Changing a minibinder against a DUF6894 protein

The surface this binder covers has a helix along one side and a strand with its adjoining loop along the other. It mixes nonpolar side chains and exposed backbone with charged groups, many of them acidic. The target is a DUF6894 domain-containing protein from Alphaproteobacteria, and the binder is a 93-residue minibinder that meets it with several strands and a loop.

Target sequence: MPRFYFDIHDGVWSRDDVGVECRNIEEACRHAKRTLPAMALDSIPRDGDRHTITVMVTNDDRRTVYAATLTFSGLLVDR

Starting binder sequence: GRVDVREVYRRPVKVEVEAYDADGRRLEAEIISQHARKDGDRYYVRFRIRVRDPDTGTSGQYFVRLDENNEIVIRSLTADAEEVRRVRIFEAN

Predicted starting complex, target first:
Amino acid sequence: MPRFYFDIHDGVWSRDDVGVECRNIEEACRHAKRTLPAMALDSIPRDGDRHTITVMVTNDDRRTVYAATLTFSGLLVDR
Amino acid sequence: GRVDVREVYRRPVKVEVEAYDADGRRLEAEIISQHARKDGDRYYVRFRIRVRDPDTGTSGQYFVRLDENNEIVIRSLTADAEEVRRVRIFEAN
Repeated sequence: MPRFYFDIHDGVWSRDDVGVECRNIEEACRHAKRTLPAMALDSIPRDGDRHTITVMVTNDDRRTVYAATLTFSGLLVDR
Repeated sequence: GRVDVREVYRRPVKVEVEAYDADGRRLEAEIISQHARKDGDRYYVRFRIRVRDPDTGTSGQYFVRLDENNEIVIRSLTADAEEVRRVRIFEAN
């Protein structure tokens, strides 16, 4: 099975030097798409009104094959 | 023992992880990385762990947040991988 590496940035980089065996790139992309909202659910309620979380998916050839970013911007509306 | 999150923020502390499934069965777990963070005046450590089911060979990765009260939040990094139900993180001797 091909192996994919998931580097994640949420203020700091969490580099993946272990990787995850996936059946194909579509499965790797599903993992990445799941990771963003999961991290957002943990951090947004606790940690301010501006968040940017990035996942970069790299294959065994050290090529980035997928990248996604989730951005949250909140605004307290006061009269 | 109990992890002192503020001390981990100042310097690395060697910690160990245990992971369990919904039936209380022990899974193989290792810490890939840890990063102490500060949210206002509150400290926490975010661990990235790899978990492997020794019976099936299935593996996944998780972020585990440990706060100053030693409370744990677990977030799966892989789709379909909600196998880990409980995690313990404690200071190694």

All structures and binding effects here come from computation, not from measurement. At the start, binder Arg46 forms salt bridges with target Asp10 and Asp42, while binder Arg48 reaches target Phe6, Ser14 and Asp16. Binder Phe63 rests against target Ile8, Ser14 and Met39, and the binder's stretch from Arg75 to Ala79 follows the target helix. Each mutant is made from the best design so far and compared with it.

1. Changing arginine 48 to phenylalanine and serine 76 to proline leaves predicted binding about the same. Arg48 hydrogen-bonds to target Phe6 and Ser14 and pairs with Asp16, whereas the phenylalanine, in a different pose, lies against target His31, Thr35, Ala38 and Met39. The proline loses serine's faint contact with target Ala38. New packing may offset the lost polar bonds. Neither change is kept.

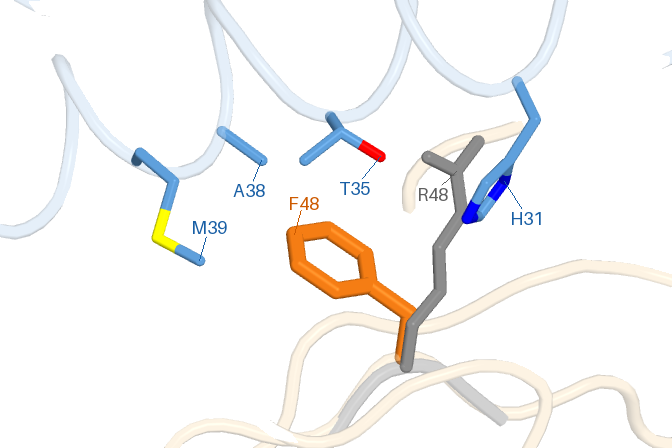
Arginine 48 to phenylalanine near target His31, Thr35, Ala38 and Met39, with the old binder laid onto the new pose, the old side chain gray, the new one orange and target residues blue. In every panel, a dashed line is a polar contact in that particular model; the description keeps to bonds found in a majority of the models.

2. Serine 59 to glutamate with glutamine 61 to asparagine is predicted to improve binding greatly. Ser59 has no lasting contact, but the glutamate forms a salt bridge with target Arg3, lies against Val20 and Glu21, and hydrogen-bonds to the Glu21 backbone despite their like charges. The shorter Asn61 gives up a hydrogen bond to target Asp16 and only grazes Phe6 and Val20. Elsewhere, binder Ser33 gains a hydrogen bond to target Ser14, and binder Arg48 loses its salt bridge. The new charge pair plausibly helps, though the changes are not separated here. Both are carried forward.

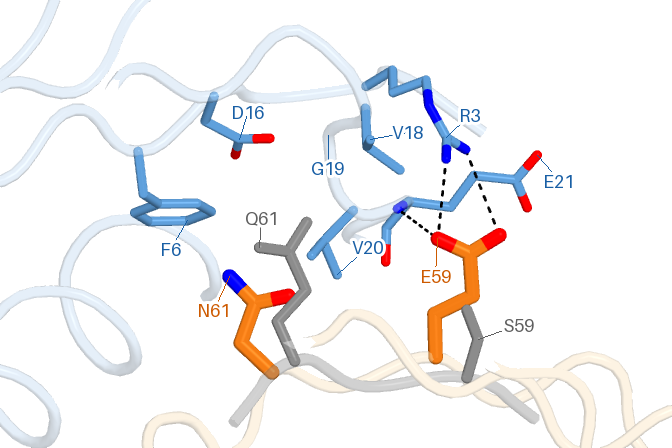
Serine 59 to glutamate and glutamine 61 to asparagine, with target Arg3, Phe6, Asp16, Val20 and Glu21.

3. The mutant with serine 33 to glutamate and alanine 79 to leucine ranks far worse. Glu33 retains serine's hydrogen bond to target Ser14 and adds one to the Arg15 backbone. Leu79 settles against target His31 and Arg34, where alanine only brushes Arg34. However, the pose shifts, and binder Glu30 and Ile32 both leave target Val18. Local gains may therefore come at the expense of the overall fit, and both changes are dropped.

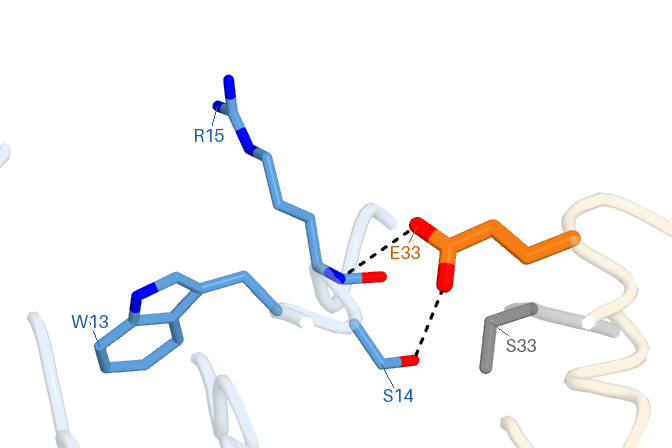
Serine 33 to glutamate beside target Trp13, Ser14 and Arg15.

4. With leucine 77 to tyrosine and alanine 79 to glutamine, the modelled interface deteriorates sharply. Leu77 nestles against target Thr35 and Met39 and hydrogen-bonds to Thr35 through its backbone, while Ala79 makes little contact. The mutant cannot be placed reliably, so its contacts are unknown. Tyrosine may be too bulky this close to the helix, but the glutamine could also contribute. Neither is retained.

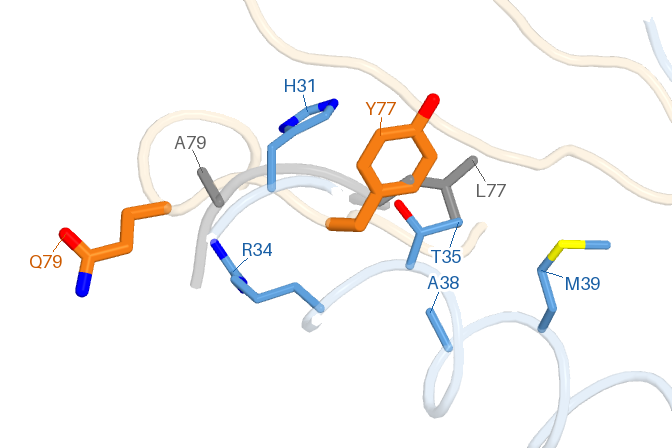
Leucine 77 to tyrosine and alanine 79 to glutamine, with target His31, Arg34, Thr35, Ala38 and Met39.

5. Tyrosine 44 to aspartate together with alanine 79 to glutamine is predicted to impair binding severely. The Tyr44 ring lies against target Arg46, and without a dependable pose there is no evidence that aspartate replaces this with a salt bridge. Losing the broad aromatic surface may matter, although Gln79, shared with the previous mutant, is also suspect. The pair is set aside.

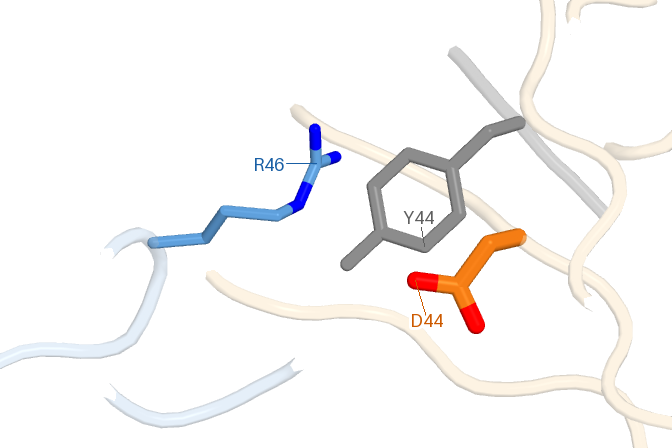
Tyrosine 44 to aspartate next to target Arg46.

6. On its own, arginine 48 to tyrosine ranks far worse. In the best design so far, Arg48 hydrogen-bonds to the backbone of target Phe6 and Ser14 and to the Ser14 side chain, and it touches Ile8. The mutant has no clear binding position. A rigid ring probably cannot reproduce arginine's spread of hydrogen-bond donors. The phenylalanine of mutant 1 loses those bonds too, but comes with another change and finds a different pose. Arg48 stays.

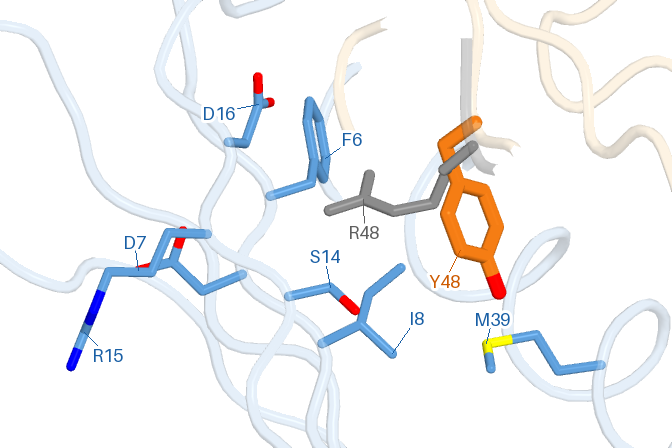
Arginine 48 to tyrosine among target Phe6, Ile8, Ser14, Asp16 and Met39.

7. Changing serine 33 to tyrosine makes the modelled interface deteriorate badly. Serine's small hydroxyl side chain bonds to target Ser14, and with tyrosine the binder's placement becomes uncertain. Tyrosine also has a hydroxyl but holds it much farther from the backbone, which suggests that size matters here. The serine is kept.

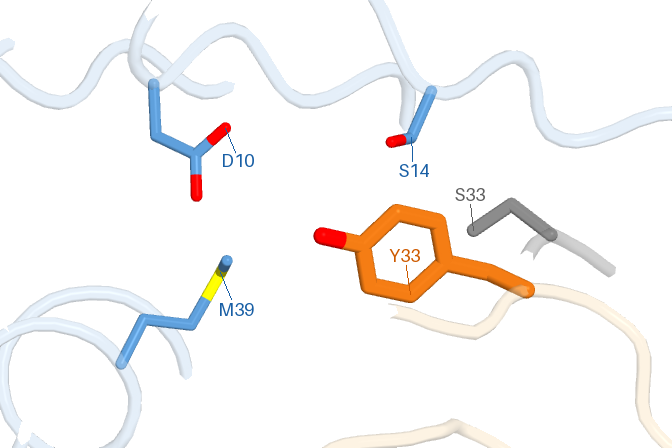
Serine 33 to tyrosine with target Asp10, Ser14 and Met39.

8. Serine 76 to proline plus alanine 79 to leucine is predicted to improve binding. Pro76 preserves serine's backbone hydrogen bond to target Arg34. Leu79 reaches farther than alanine, lying against target Arg30 and Arg34 while its backbone bonds to His31, and binder Arg48 gains contact with target Met39. Arginine's hydrocarbon stem can make a good partner for leucine, and proline may stiffen the approach to the loop. Either could account for the gain, and both are carried forward.

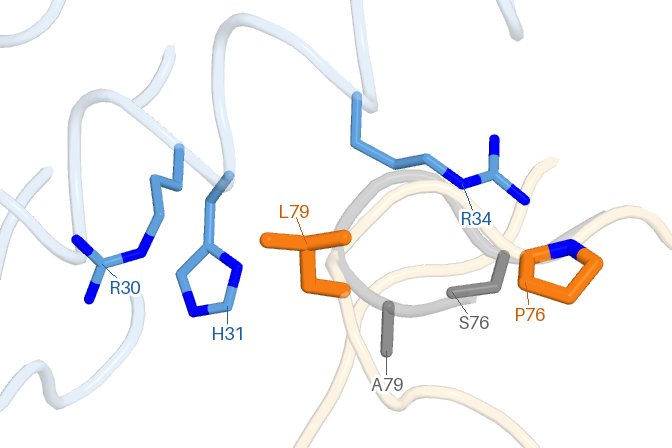
Serine 76 to proline and alanine 79 to leucine beside target Arg30, His31 and Arg34.

9. Combining phenylalanine 63 to tyrosine with leucine 77 to asparagine gives a mutant that ranks far worse. Phe63 contacts target Met39 and Asp42, and Leu77 covers target Thr35, Ala38 and Met39. No trustworthy pose emerges for the mutant. Both changes add polar groups around the methionine, where they might shed water without finding a hydrogen-bond partner. Both are discarded.

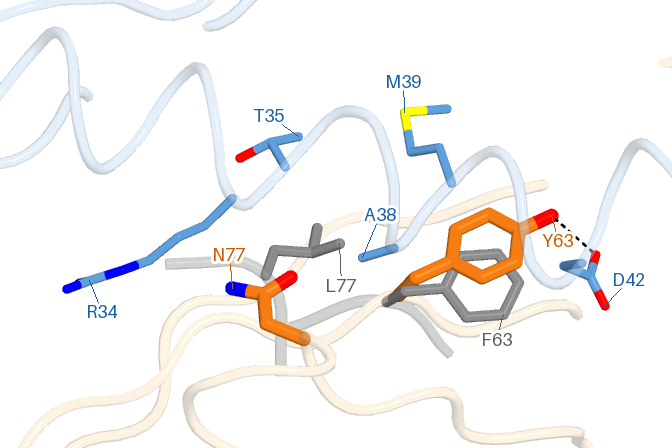
Phenylalanine 63 to tyrosine and leucine 77 to asparagine, with target Arg34, Thr35, Ala38, Met39 and Asp42.

10. Glutamate 59 to tyrosine and leucine 79 to arginine are together predicted to impair binding greatly. Tyr59 makes no sustained contact, forfeiting the salt bridge to target Arg3 and the bond to the Glu21 backbone. Arg79 bonds through its backbone to target Arg34 but lacks leucine's packing, perhaps because the nearby arginines repel it. Binder Leu77 also loses its backbone-to-backbone bond with target Thr35. Either change could be responsible, and neither is adopted.

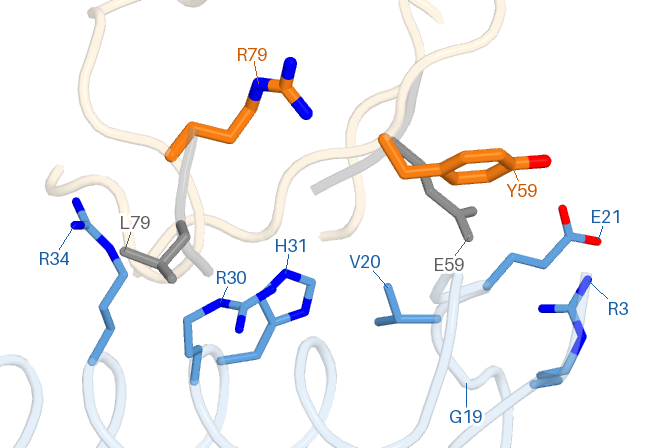
Glutamate 59 to tyrosine and leucine 79 to arginine, with target Arg3, Val20, Glu21, Arg30, His31 and Arg34.

11. With serine 33 to glutamate as the only change, the modelled interface deteriorates steeply. Serine bonds to target Ser14, whereas the glutamate mutant has no reliable arrangement on the target. Taken with mutants 3 and 7, this suggests that longer side chains fit poorly here, whether charged or aromatic. Ser33 remains.

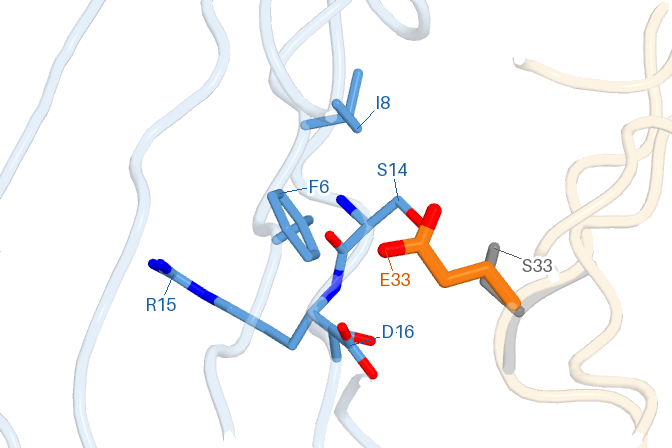
Serine 33 to glutamate, with the mutant laid onto the earlier design's pose, near target Phe6, Ile8, Ser14, Arg15 and Asp16.

12. The single change of glutamate 59 to leucine ranks far worse. Leucine could in principle rest on target Val20 as glutamate does, but its side chain can neither pair with Arg3 nor bond to the Glu21 backbone. The pose is unresolved, so the explanation is an inference: this position seems to depend on the carboxylate, which serine and tyrosine also lack. Glu59 is retained.

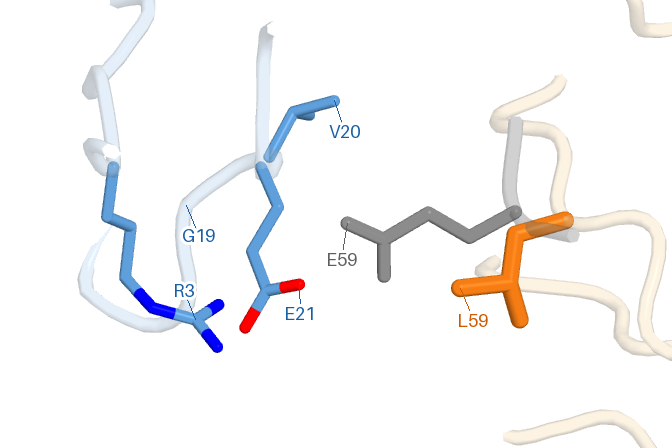
Glutamate 59 to leucine near target Arg3, Gly19, Val20 and Glu21.

13. Phenylalanine 63 to arginine with leucine 79 to lysine is predicted to impair binding heavily. Phe63 sits against target Met39 and Asp42, and Leu79 against target Arg30 and Arg34, but their replacements cannot be located with confidence. Charge beside the methionine may be costly even with an aspartate nearby, and the arginines may repel lysine. The best design so far stands.

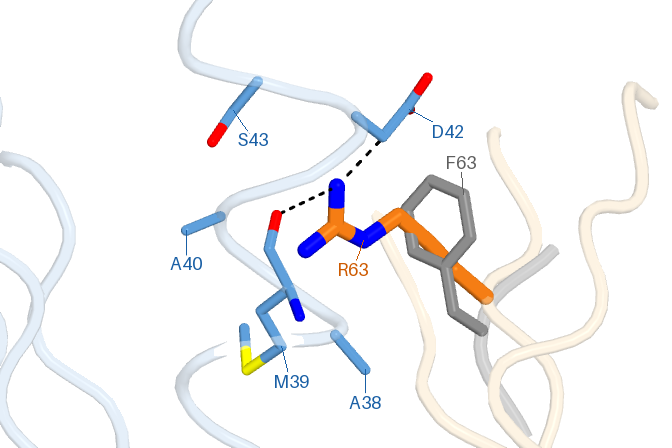
Phenylalanine 63 to arginine beside target Ala38, Met39, Ala40, Asp42 and Ser43.

14. After a change of arginine 50 to histidine, the modelled interface improves. Arg50 touches target Val18 but holds its positive charge close to target Arg3. Histidine, shorter and mostly neutral, keeps the Val18 contact and adds a hydrogen bond to the target's Gly19 backbone. Relief of repulsion and the new bond may both contribute. His50 is carried forward.

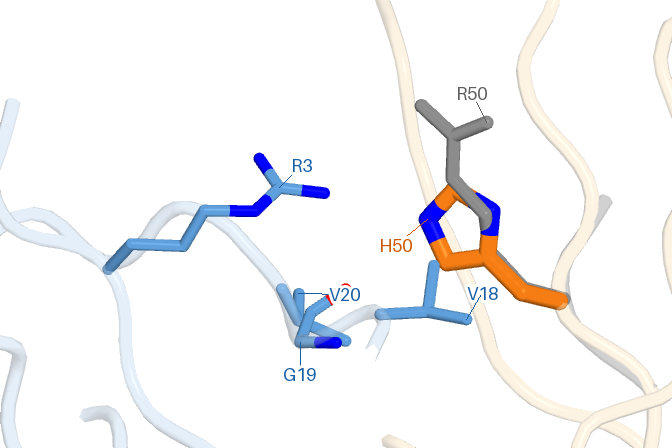
Arginine 50 to histidine with target Arg3, Val18, Gly19 and Val20.

15. Leucine 77 to lysine is predicted to impair binding by a wide margin. Leucine's packing against target Thr35, Ala38 and Met39 disappears along with its backbone bonds to Thr35, and lysine merely skims Arg34. New salt bridges, from binder Arg46 to target Asp10 and from binder Arg48 to target Asp16, do not make up the difference. This patch of helix appears to need a nonpolar partner, and Leu77 stays.

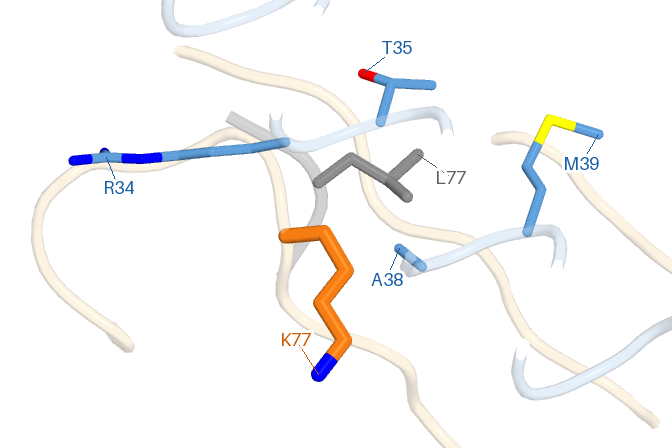
Leucine 77 to lysine next to target Arg34, Thr35, Ala38 and Met39.

16. The mutant carrying arginine 75 to valine and leucine 79 to asparagine ranks far worse. Arg75 stretches across target Ala38 and Leu41 and bonds to the Ala38 backbone, while valine scarcely reaches Ala38. Asn79 trades leucine's packing for glancing contact with target His31 and Arg34. Both changes seem to loosen the hold on the helix, despite a new salt bridge from binder Asp80 to target Arg34. Neither is kept.

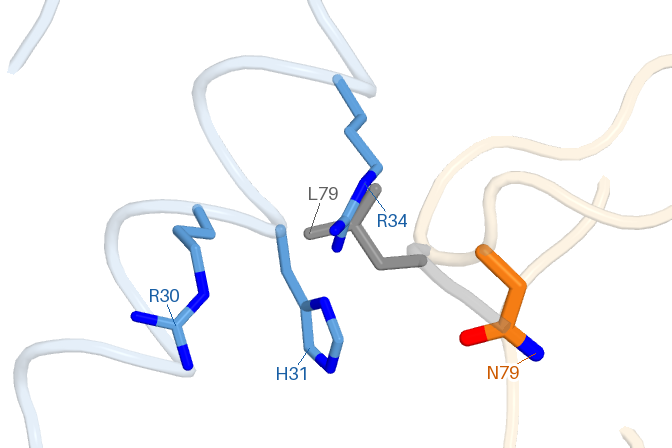
Leucine 79 to asparagine beside target Arg30, His31 and Arg34.

The best design overall is mutant 14, which differs from the start in carrying His50, Glu59, Asn61, Pro76 and Leu79. It ranks far better than the starting design, and its interface is predicted with confidence.

Final binder sequence: GRVDVREVYRRPVKVEVEAYDADGRRLEAEIISQHARKDGDRYYVRFRIHVRDPDTGTEGNYFVRLDENNEIVIRPLTLDAEEVRRVRIFEAN

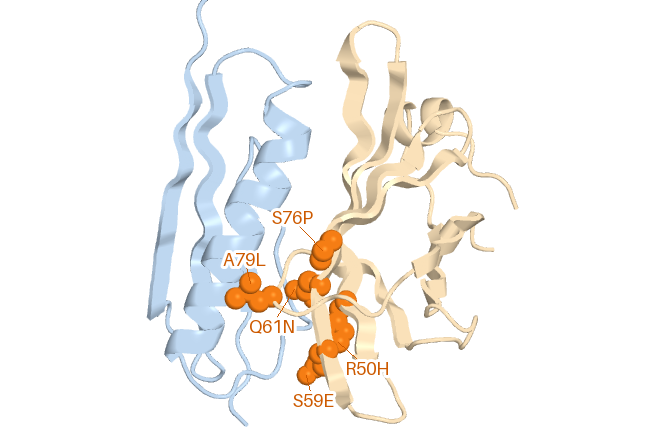
The whole final complex, with the target pale blue, the binder pale orange and the side chains that differ from the start shown as orange spheres.

Along the target helix, the predictions favor nonpolar packing supported by backbone hydrogen bonds. The clearest case is binder Leu77 against target Thr35, Ala38 and Met39. Binder Phe63 on target Met39, binder Leu79 on target Arg30 and Arg34, and the long binder Arg75 across target Ala38 and Leu41 also appear useful. Their support comes only from paired changes, as does that for binder Tyr44, Asn61 and Pro76.

On the target's strand and loops, the predictions favor well-placed polar groups. These are a small serine at binder position 33 for target Ser14, an arginine at 48 for the backbone of target Phe6 and Ser14, a histidine at 50 for target Val18 and Gly19, and a glutamate at 59 for target Arg3 and the Glu21 backbone. They disfavor long side chains at binder position 33, tyrosine at 48, positive charge at 50, loss of the carboxylate at 59, and polar or charged replacements at 77, and probably at 63 and 79 as well.